# Tuning an antibody Fv against a bacterial DUF6922 domain-containing protein

Target, the DUF6922 domain-containing protein: MPPHIASYLWDVPLDKLNLVKASKFVIERVLEYGNTEDVVWLEKTYGKELIIKTLSESLRISAKTGNYFALRYKLDNSVLTCLRAPYIQKQHRF

Starting Fv, numbered sequentially along each chain: VH: EVQLQQSGAEIVRSGASVKLSCAASGFTISDFGLHWVKQRPEQGLEWIGWIRTALDFIAYAPKFQGKATMTADTSSNTAYLQLSRLTSEDTAVYFCNGKGMSRNGELLDYWGQGTTLTVSS VL: DVLMTQTPLSLPVSLGDQASISCRSSQSLLDKYRGNFLEWYLQKPGQSPKLLIYKASNRYSGVPDRFSGSGSGTDFTLKISRVEAEDLGVYYCFQMLHIPSTFGGGTKLEIK

Modelled complex:
Amino acid sequence: MPPHIASYLWDVPLDKLNLVKASKFVIERVLEYGNTEDVVWLEKTYGKELIIKTLSESLRISAKTGNYFALRYKLDNSVLTCLRAPYIQKQHRF
Amino acid sequence: EVQLQQSGAEIVRSGASVKLSCAASGFTISDFGLHWVKQRPEQGLEWIGWIRTALDFIAYAPKFQGKATMTADTSSNTAYLQLSRLTSEDTAVYFCNGKGMSRNGELLDYWGQGTTLTVSS
Amino acid sequence: DVLMTQTPLSLPVSLGDQASISCRSSQSLLDKYRGNFLEWYLQKPGQSPKLLIYKASNRYSGVPDRFSGSGSGTDFTLKISRVEAEDLGVYYCFQMLHIPSTFGGGTKLEIK
């Protein structure tokens, strides 16, 4: 795990983390806060298919992050929950 | 507002069980780690355990293994602490504590008001 | 289990004094990537604990700048530059790097 993304996991028991069971949580954290190196690590760890699934279904990823990774993975915005109008309105309350 | 609202005071007989609750509002408990803390009258703080449902993680202090059971219900946004085979040593205030991370990567730390448990003989 | 030893157990002060509280852990609280896993809490009578400092030196939101934390590894210090009446109570250090997580025994800050 790269040092940069590990600094955004201080609120978890990192040495007890099961990367298989926690895949959604780790993917969301890396997509939202990670740098380029963290994303490369993420793709090697989980594969693009699982990342795209998580990205599509997530209720916690910001619209900005969704737009960026939709372009990276060549996805239609309509398949991403975080880019739908009702979801975007809820996001802007925070 | 962000709030952890704990259940009311309990008086329970020795040998029985009790289930204390900690209801979250203003945030989703699956996004946070939930800690439980015990404080006996005129005593310090004791860590009971830590549950984080998004990570499938539960850990107890050895003293509370077999005594305490932590659960969480995401549909009601409520965490629970069950204490079994109560003795006078279990008479204490019990706090829940939520720890998470803001969108800016900063600590979020929220405490319930505490629940007083009195174990009668 | 990580033992957290606080000194002093009681710290009598006059208002306006500087106060210093020590916490020593039996194992290092320094994480390779995440820094020092040491928190400081204040608990006033009848209240829940309130977080003051996290990661040894970061002030929690809303905490006055007269509170400062320092130290690394096994030795940590909380300082209050000028004690006010609202600062009186019991201070606890806490670690959550090692399971089980553990509190120090507490330091009571009280008026002389």

All structures and binding effects described here were computed, not measured.

## 1. VH D56→E + G105→K + L107→D

In this model, VH D56→E + G105→K + L107→D appeared to weaken binding relative to the starting design. In CDR-H2, D56 had formed a salt bridge with target K21. In CDR-H3, G105 had grazed target Y8, W10 and Y33, and L107 had packed against W10. The mutant could not be placed reliably, so neither new charge beside these aromatics, nor the longer acid, could be singled out.

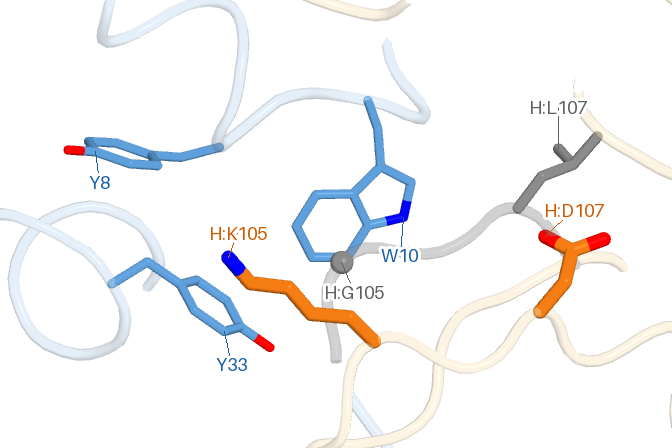
VH G105→K and L107→D near target Y8, W10 and Y33, with old side chains gray, new ones orange and target residues blue. Each close-up shows one of several predicted models, with close polar atoms joined by dashes; the discussion ignores those that don't recur across predictions.

## 2. VH F57→M

VH F57→M lowered predicted affinity. The CDR-H2 phenylalanine had lain against target P13 and K16, whereas methionine reached only K16. VL I99 picked up K16 too, but VH W50 lost target V12 and VH D56 lost its salt bridge. Aromatic faces stack well on proline, which a flexible methionine probably could not reproduce.

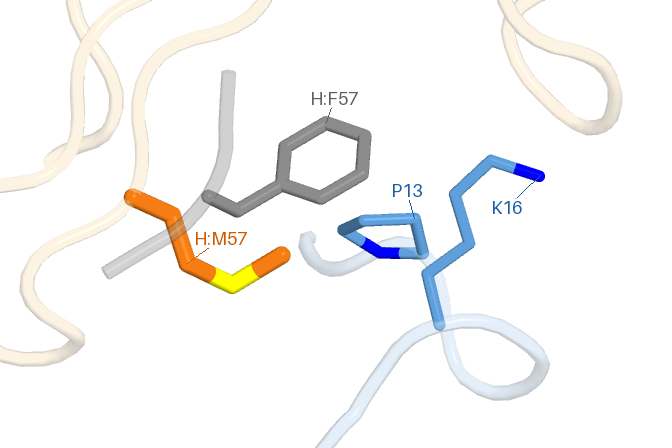
VH F57→M with target P13 and K16.

## 3. VH L55→I

With VH L55→I, the binder was predicted to bind more tightly, and this became the running best. Leucine in CDR-H2 had touched target V12, L17 and F25. Isoleucine kept all three and added P13 and A22, although VH D56 packed less against target K21. Branching closer to the backbone apparently fitted this hydrophobic patch better.

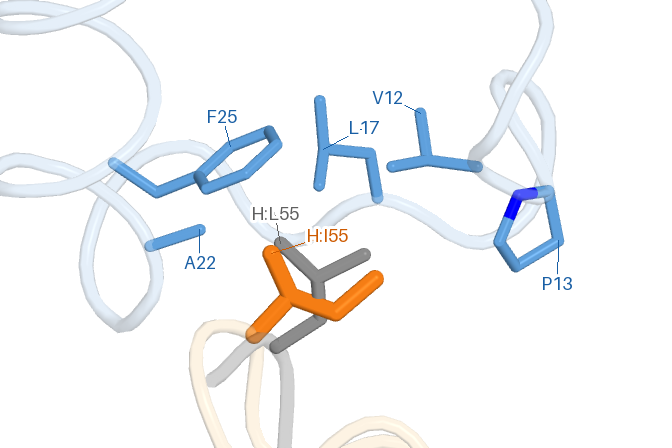
VH L55→I with target V12, P13, L17, A22 and F25.

## 4. VH W50→I

In the model, VH W50→I left the binder worse at binding than the running best. The CDR-H2 tryptophan had covered target V12 and P13. Isoleucine made no lasting contact, and VH I55 lost P13 as well. The smaller side chain was still hydrophobic but seemingly lacked the reach.

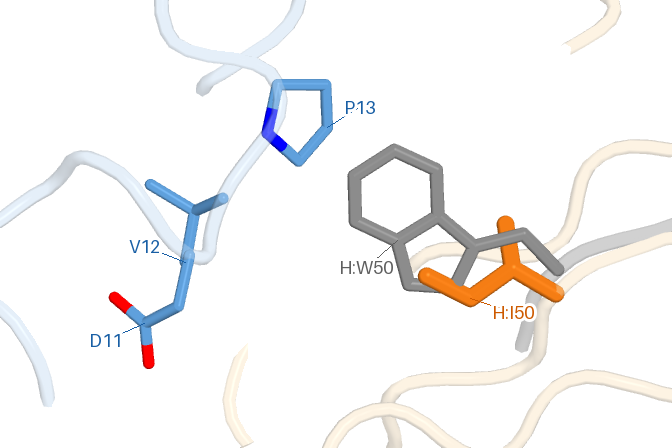
VH W50→I with target D11, V12 and P13.

## 5. VH F57→P

VH F57→P cut predicted affinity sharply, and no dependable binding geometry emerged. Proline removed the aromatic ring that had met target P13 and K16. It also restricts the backbone and lacks an amide hydrogen, so it may have distorted CDR-H2.

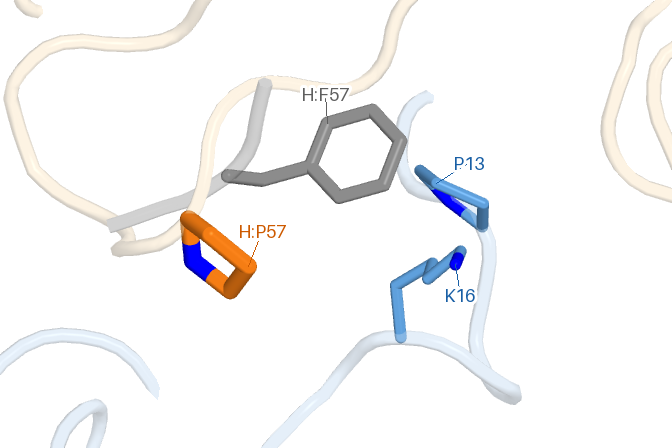
VH F57→P with target P13 and K16.

## 6. VH D31→S + F57→W + M101→F

With VH D31→S + F57→W + M101→F, modelled binding was far weaker. Serine removed the CDR-H1 charge that had paired with target R60, and tryptophan enlarged the ring beside target P13 and K16. Phenylalanine replaced a pliable CDR-H3 methionine lying among target Y8, W10, R29 and Y33. The complex was too uncertain to show which change mattered.

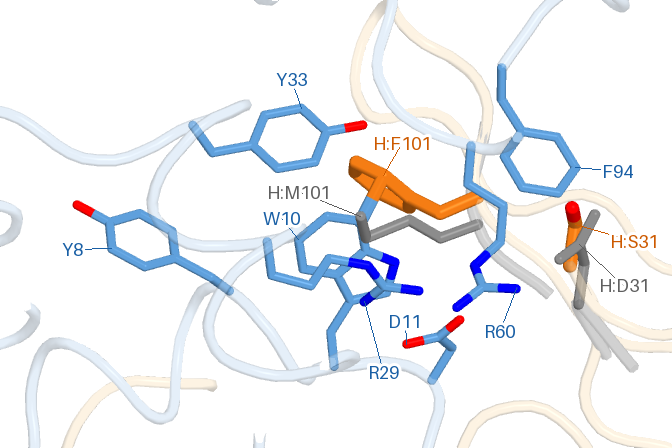
VH M101→F and D31→S with target residues including Y8, W10, R29, Y33 and R60.

## 7. VH G105→L

In the model, VH G105→L improved binding and became the running best. Glycine had offered only a backbone hydrogen bond to target W10. Leucine retained it and packed against target Y8 and Y33, probably filling unused space beside the rings. VH R52 gained a hydrogen bond to the target D11 backbone, and VH M101 also reached D11. The R52 contact with target F25 went, as did that of VL Y33 with target A6.

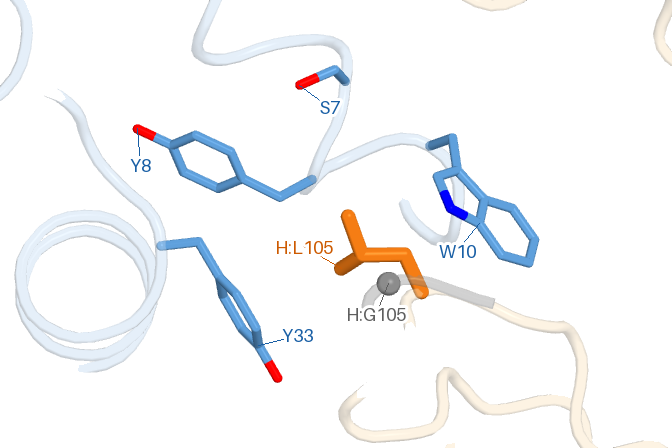
VH G105→L with target S7, Y8, W10 and Y33.

## 8. VH N104→G

VH N104→G left predicted affinity about unchanged and was not kept. Neither asparagine nor glycine at this CDR-H3 position made steady contact with the target, so there was apparently little to lose.

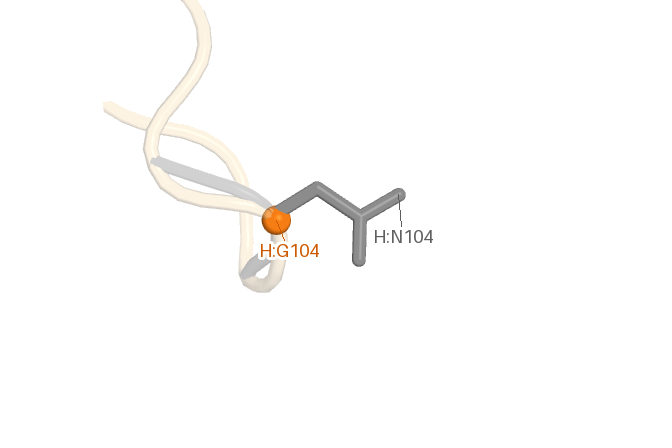
VH N104→G, with no target residue near enough to draw.

## 9. VH L105→W

With VH L105→W, the binder was predicted to bind much less tightly. Tryptophan still touched target Y8 and Y33 and extended to H4, while VL Y33 regained target A6. However, the backbone hydrogen bond to target W10 disappeared, along with that from VH R52 to the target D11 backbone. The indole was probably too bulky to let the loop sit closely.

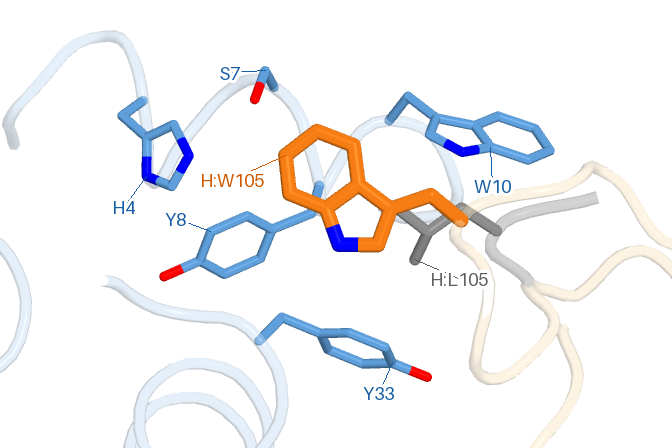
VH L105→W with target H4, S7, Y8, W10 and Y33.

## 10. VH M101→W

In the model, VH M101→W made binding far worse. Methionine had touched target Y8, W10, D11, R29 and Y33, but tryptophan kept only W10 and D11. VH L105 shifted its packing from target Y8 to W10, VH I55 lost target P13, and VH R52 lost its hydrogen bond to the D11 backbone. New VL Y33 contacts with target H4 and A6 did not compensate. This site seemed to need a slender, adaptable chain.

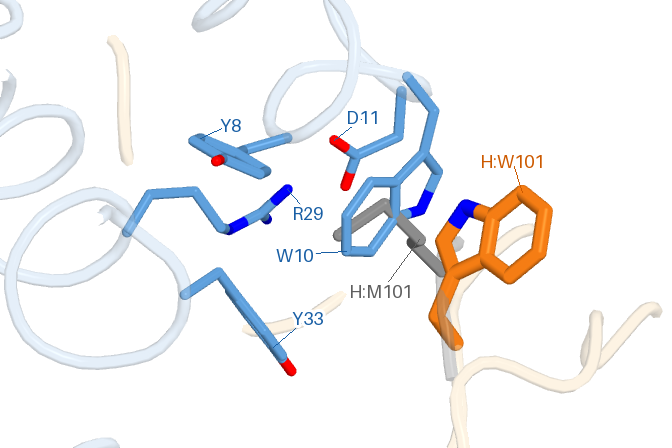
VH M101→W with target Y8, W10, D11, R29 and Y33.

## 11. VH F57→Y + R103→G + L107→R

VH F57→Y + R103→G + L107→R greatly lowered predicted affinity. Tyrosine preserved the packing on target P13 and K16, and arginine that on W10. Glycine in CDR-H3 gave up the salt bridge to target E32, making only a backbone hydrogen bond to target Y33. VH R52 and M101 also loosened their hold on target D11. The lost charge pair was a plausible cause, but it was not tested alone.

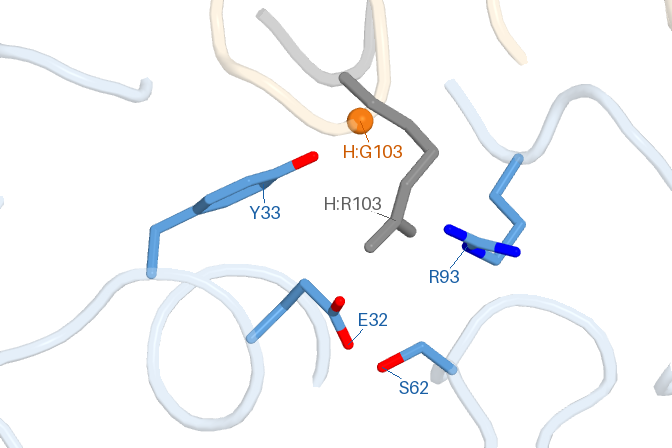
VH R103→G with target E32, Y33, S62 and R93.

## 12. VH N104→G + L107→R + VL Y33→N

With VH N104→G + L107→R + VL Y33→N, modelled binding tightened, giving a new running best. VH position 104 still made no steady contact. R107 packed on target W10 as leucine had, and framework residue VL Y54 joined it. In CDR-L1, tyrosine had rested on target P3, whereas asparagine only brushed P3 and A6.

Arginine can lie favorably against an indole, which may have helped. Since N104→G alone had been neutral, the other mutations were likelier contributors, though neither was isolated.

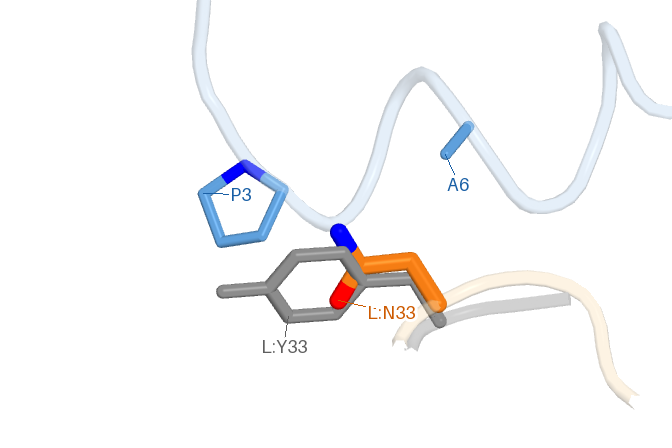
VL Y33→N with target P3 and A6.

## 13. VH S102→H

In the model, VH S102→H weakened binding. The CDR-H3 serine had only skimmed target Y33, and histidine instead skimmed target H92 and F94, near the C-terminus. Such faint contacts did not explain the loss.

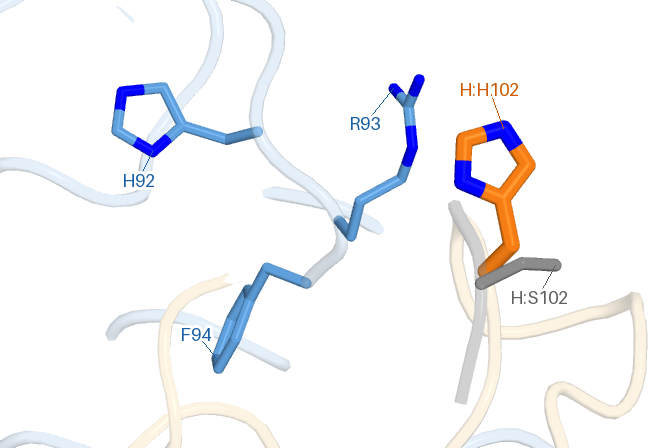
VH S102→H with target H92, R93 and F94.

## 14. VH L108→N

VH L108→N reduced predicted affinity steeply. The CDR-H3 leucine had hardly touched target F94, and asparagine made no steady contact. The larger changes lay elsewhere: VH R103 lost its salt bridge to target E32, VH M101 lost target D11, and VH R52 exchanged its hydrogen bond to the D11 backbone for packing on target F25. Leucine may therefore have been supporting the loop's shape.

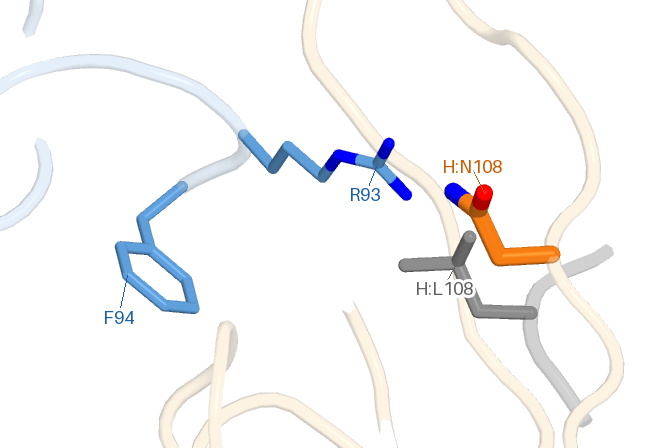
VH L108→N with target R93 and F94.

## 15. VH L108→H

With VH L108→H, the binder was expected to bind less tightly, even though histidine packed on target F94 and VH S102 gained a backbone hydrogen bond to target Y33. VH R52 and M101 changed as they had with asparagine, and VH L105 lost its backbone hydrogen bond to target W10. Both polar replacements thus seemed to disturb the interface from a distance.

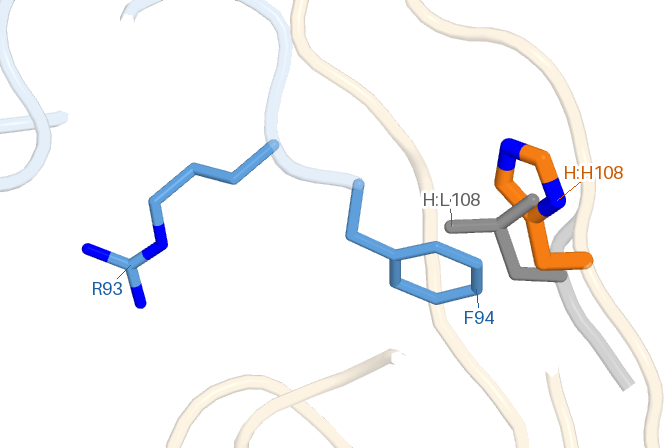
VH L108→H with target R93 and F94.

## 16. VH G33→A + F57→Y + L105→G

In the model, VH G33→A + F57→Y + L105→G left binding far worse. In CDR-H1, alanine just reached target D11, where glycine had made no steady contact. Tyrosine kept target P13 but lost K16, and VH D56 lost its salt bridge. Glycine at 105 surrendered the packing on target Y8 and Y33 and the hydrogen bond to W10. Undoing the earlier gain at 105 probably hurt, but the other mutations may have contributed.

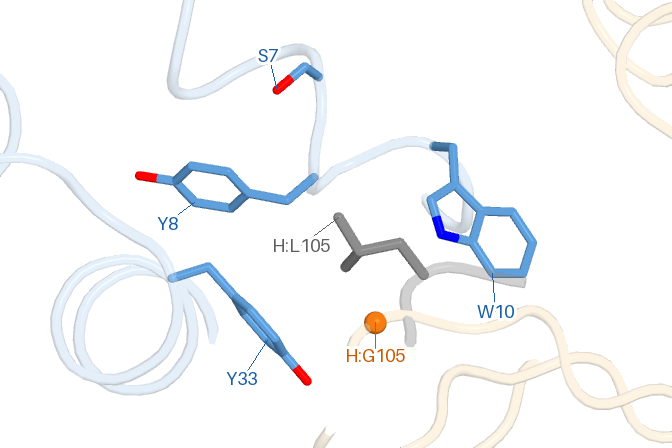
VH L105→G with target S7, Y8, W10 and Y33.

## The final design and the target's preferences

Mutant 12 was the overall best, carrying VH L55→I + N104→G + G105→L + L107→R + VL Y33→N. It was predicted to bind far better than the starting design, with a confidently modelled interface.

Final Fv: VH: EVQLQQSGAEIVRSGASVKLSCAASGFTISDFGLHWVKQRPEQGLEWIGWIRTAIDFIAYAPKFQGKATMTADTSSNTAYLQLSRLTSEDTAVYFCNGKGMSRGLERLDYWGQGTTLTVSS VL: DVLMTQTPLSLPVSLGDQASISCRSSQSLLDKNRGNFLEWYLQKPGQSPKLLIYKASNRYSGVPDRFSGSGSGTDFTLKISRVEAEDLGVYYCFQMLHIPSTFGGGTKLEIK

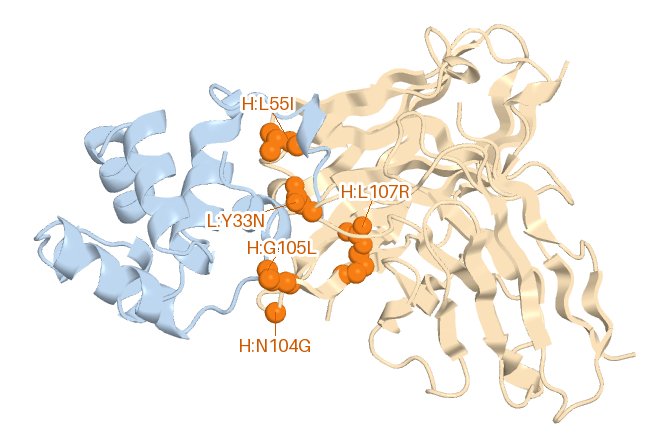
The final complex, with the target pale blue, the binder pale orange and side chains that differ from the start as orange spheres.

The predictions favored a close fit around target W10 and its neighbors. VH M101 and R107 and VL R34, F37, Y54 and K55 packed on that tryptophan, and VL R34 also hydrogen-bonded to the target backbone at L9 and V12. Flexible methionine was preferred at VH 101, and a medium-sized aliphatic, leucine, at VH 105 against target Y8 and Y33.

The hydrophobic patch around target V12 and P13 was best served by isoleucine at VH 55, flanked by aromatic W50 and F57. Salt bridges joined VH D31, R52, D56 and R103 to target R60, D11, K21 and E32, respectively. These looked worth preserving, although none was tested alone.

The predictions argued against tryptophan at VH 101 or 105, loss of the ring at VH 50 or 57, histidine at VH 102, and polar replacements for VH L108. Extra contacts did not rescue mutants that lost the hydrogen bonds to target W10 and D11.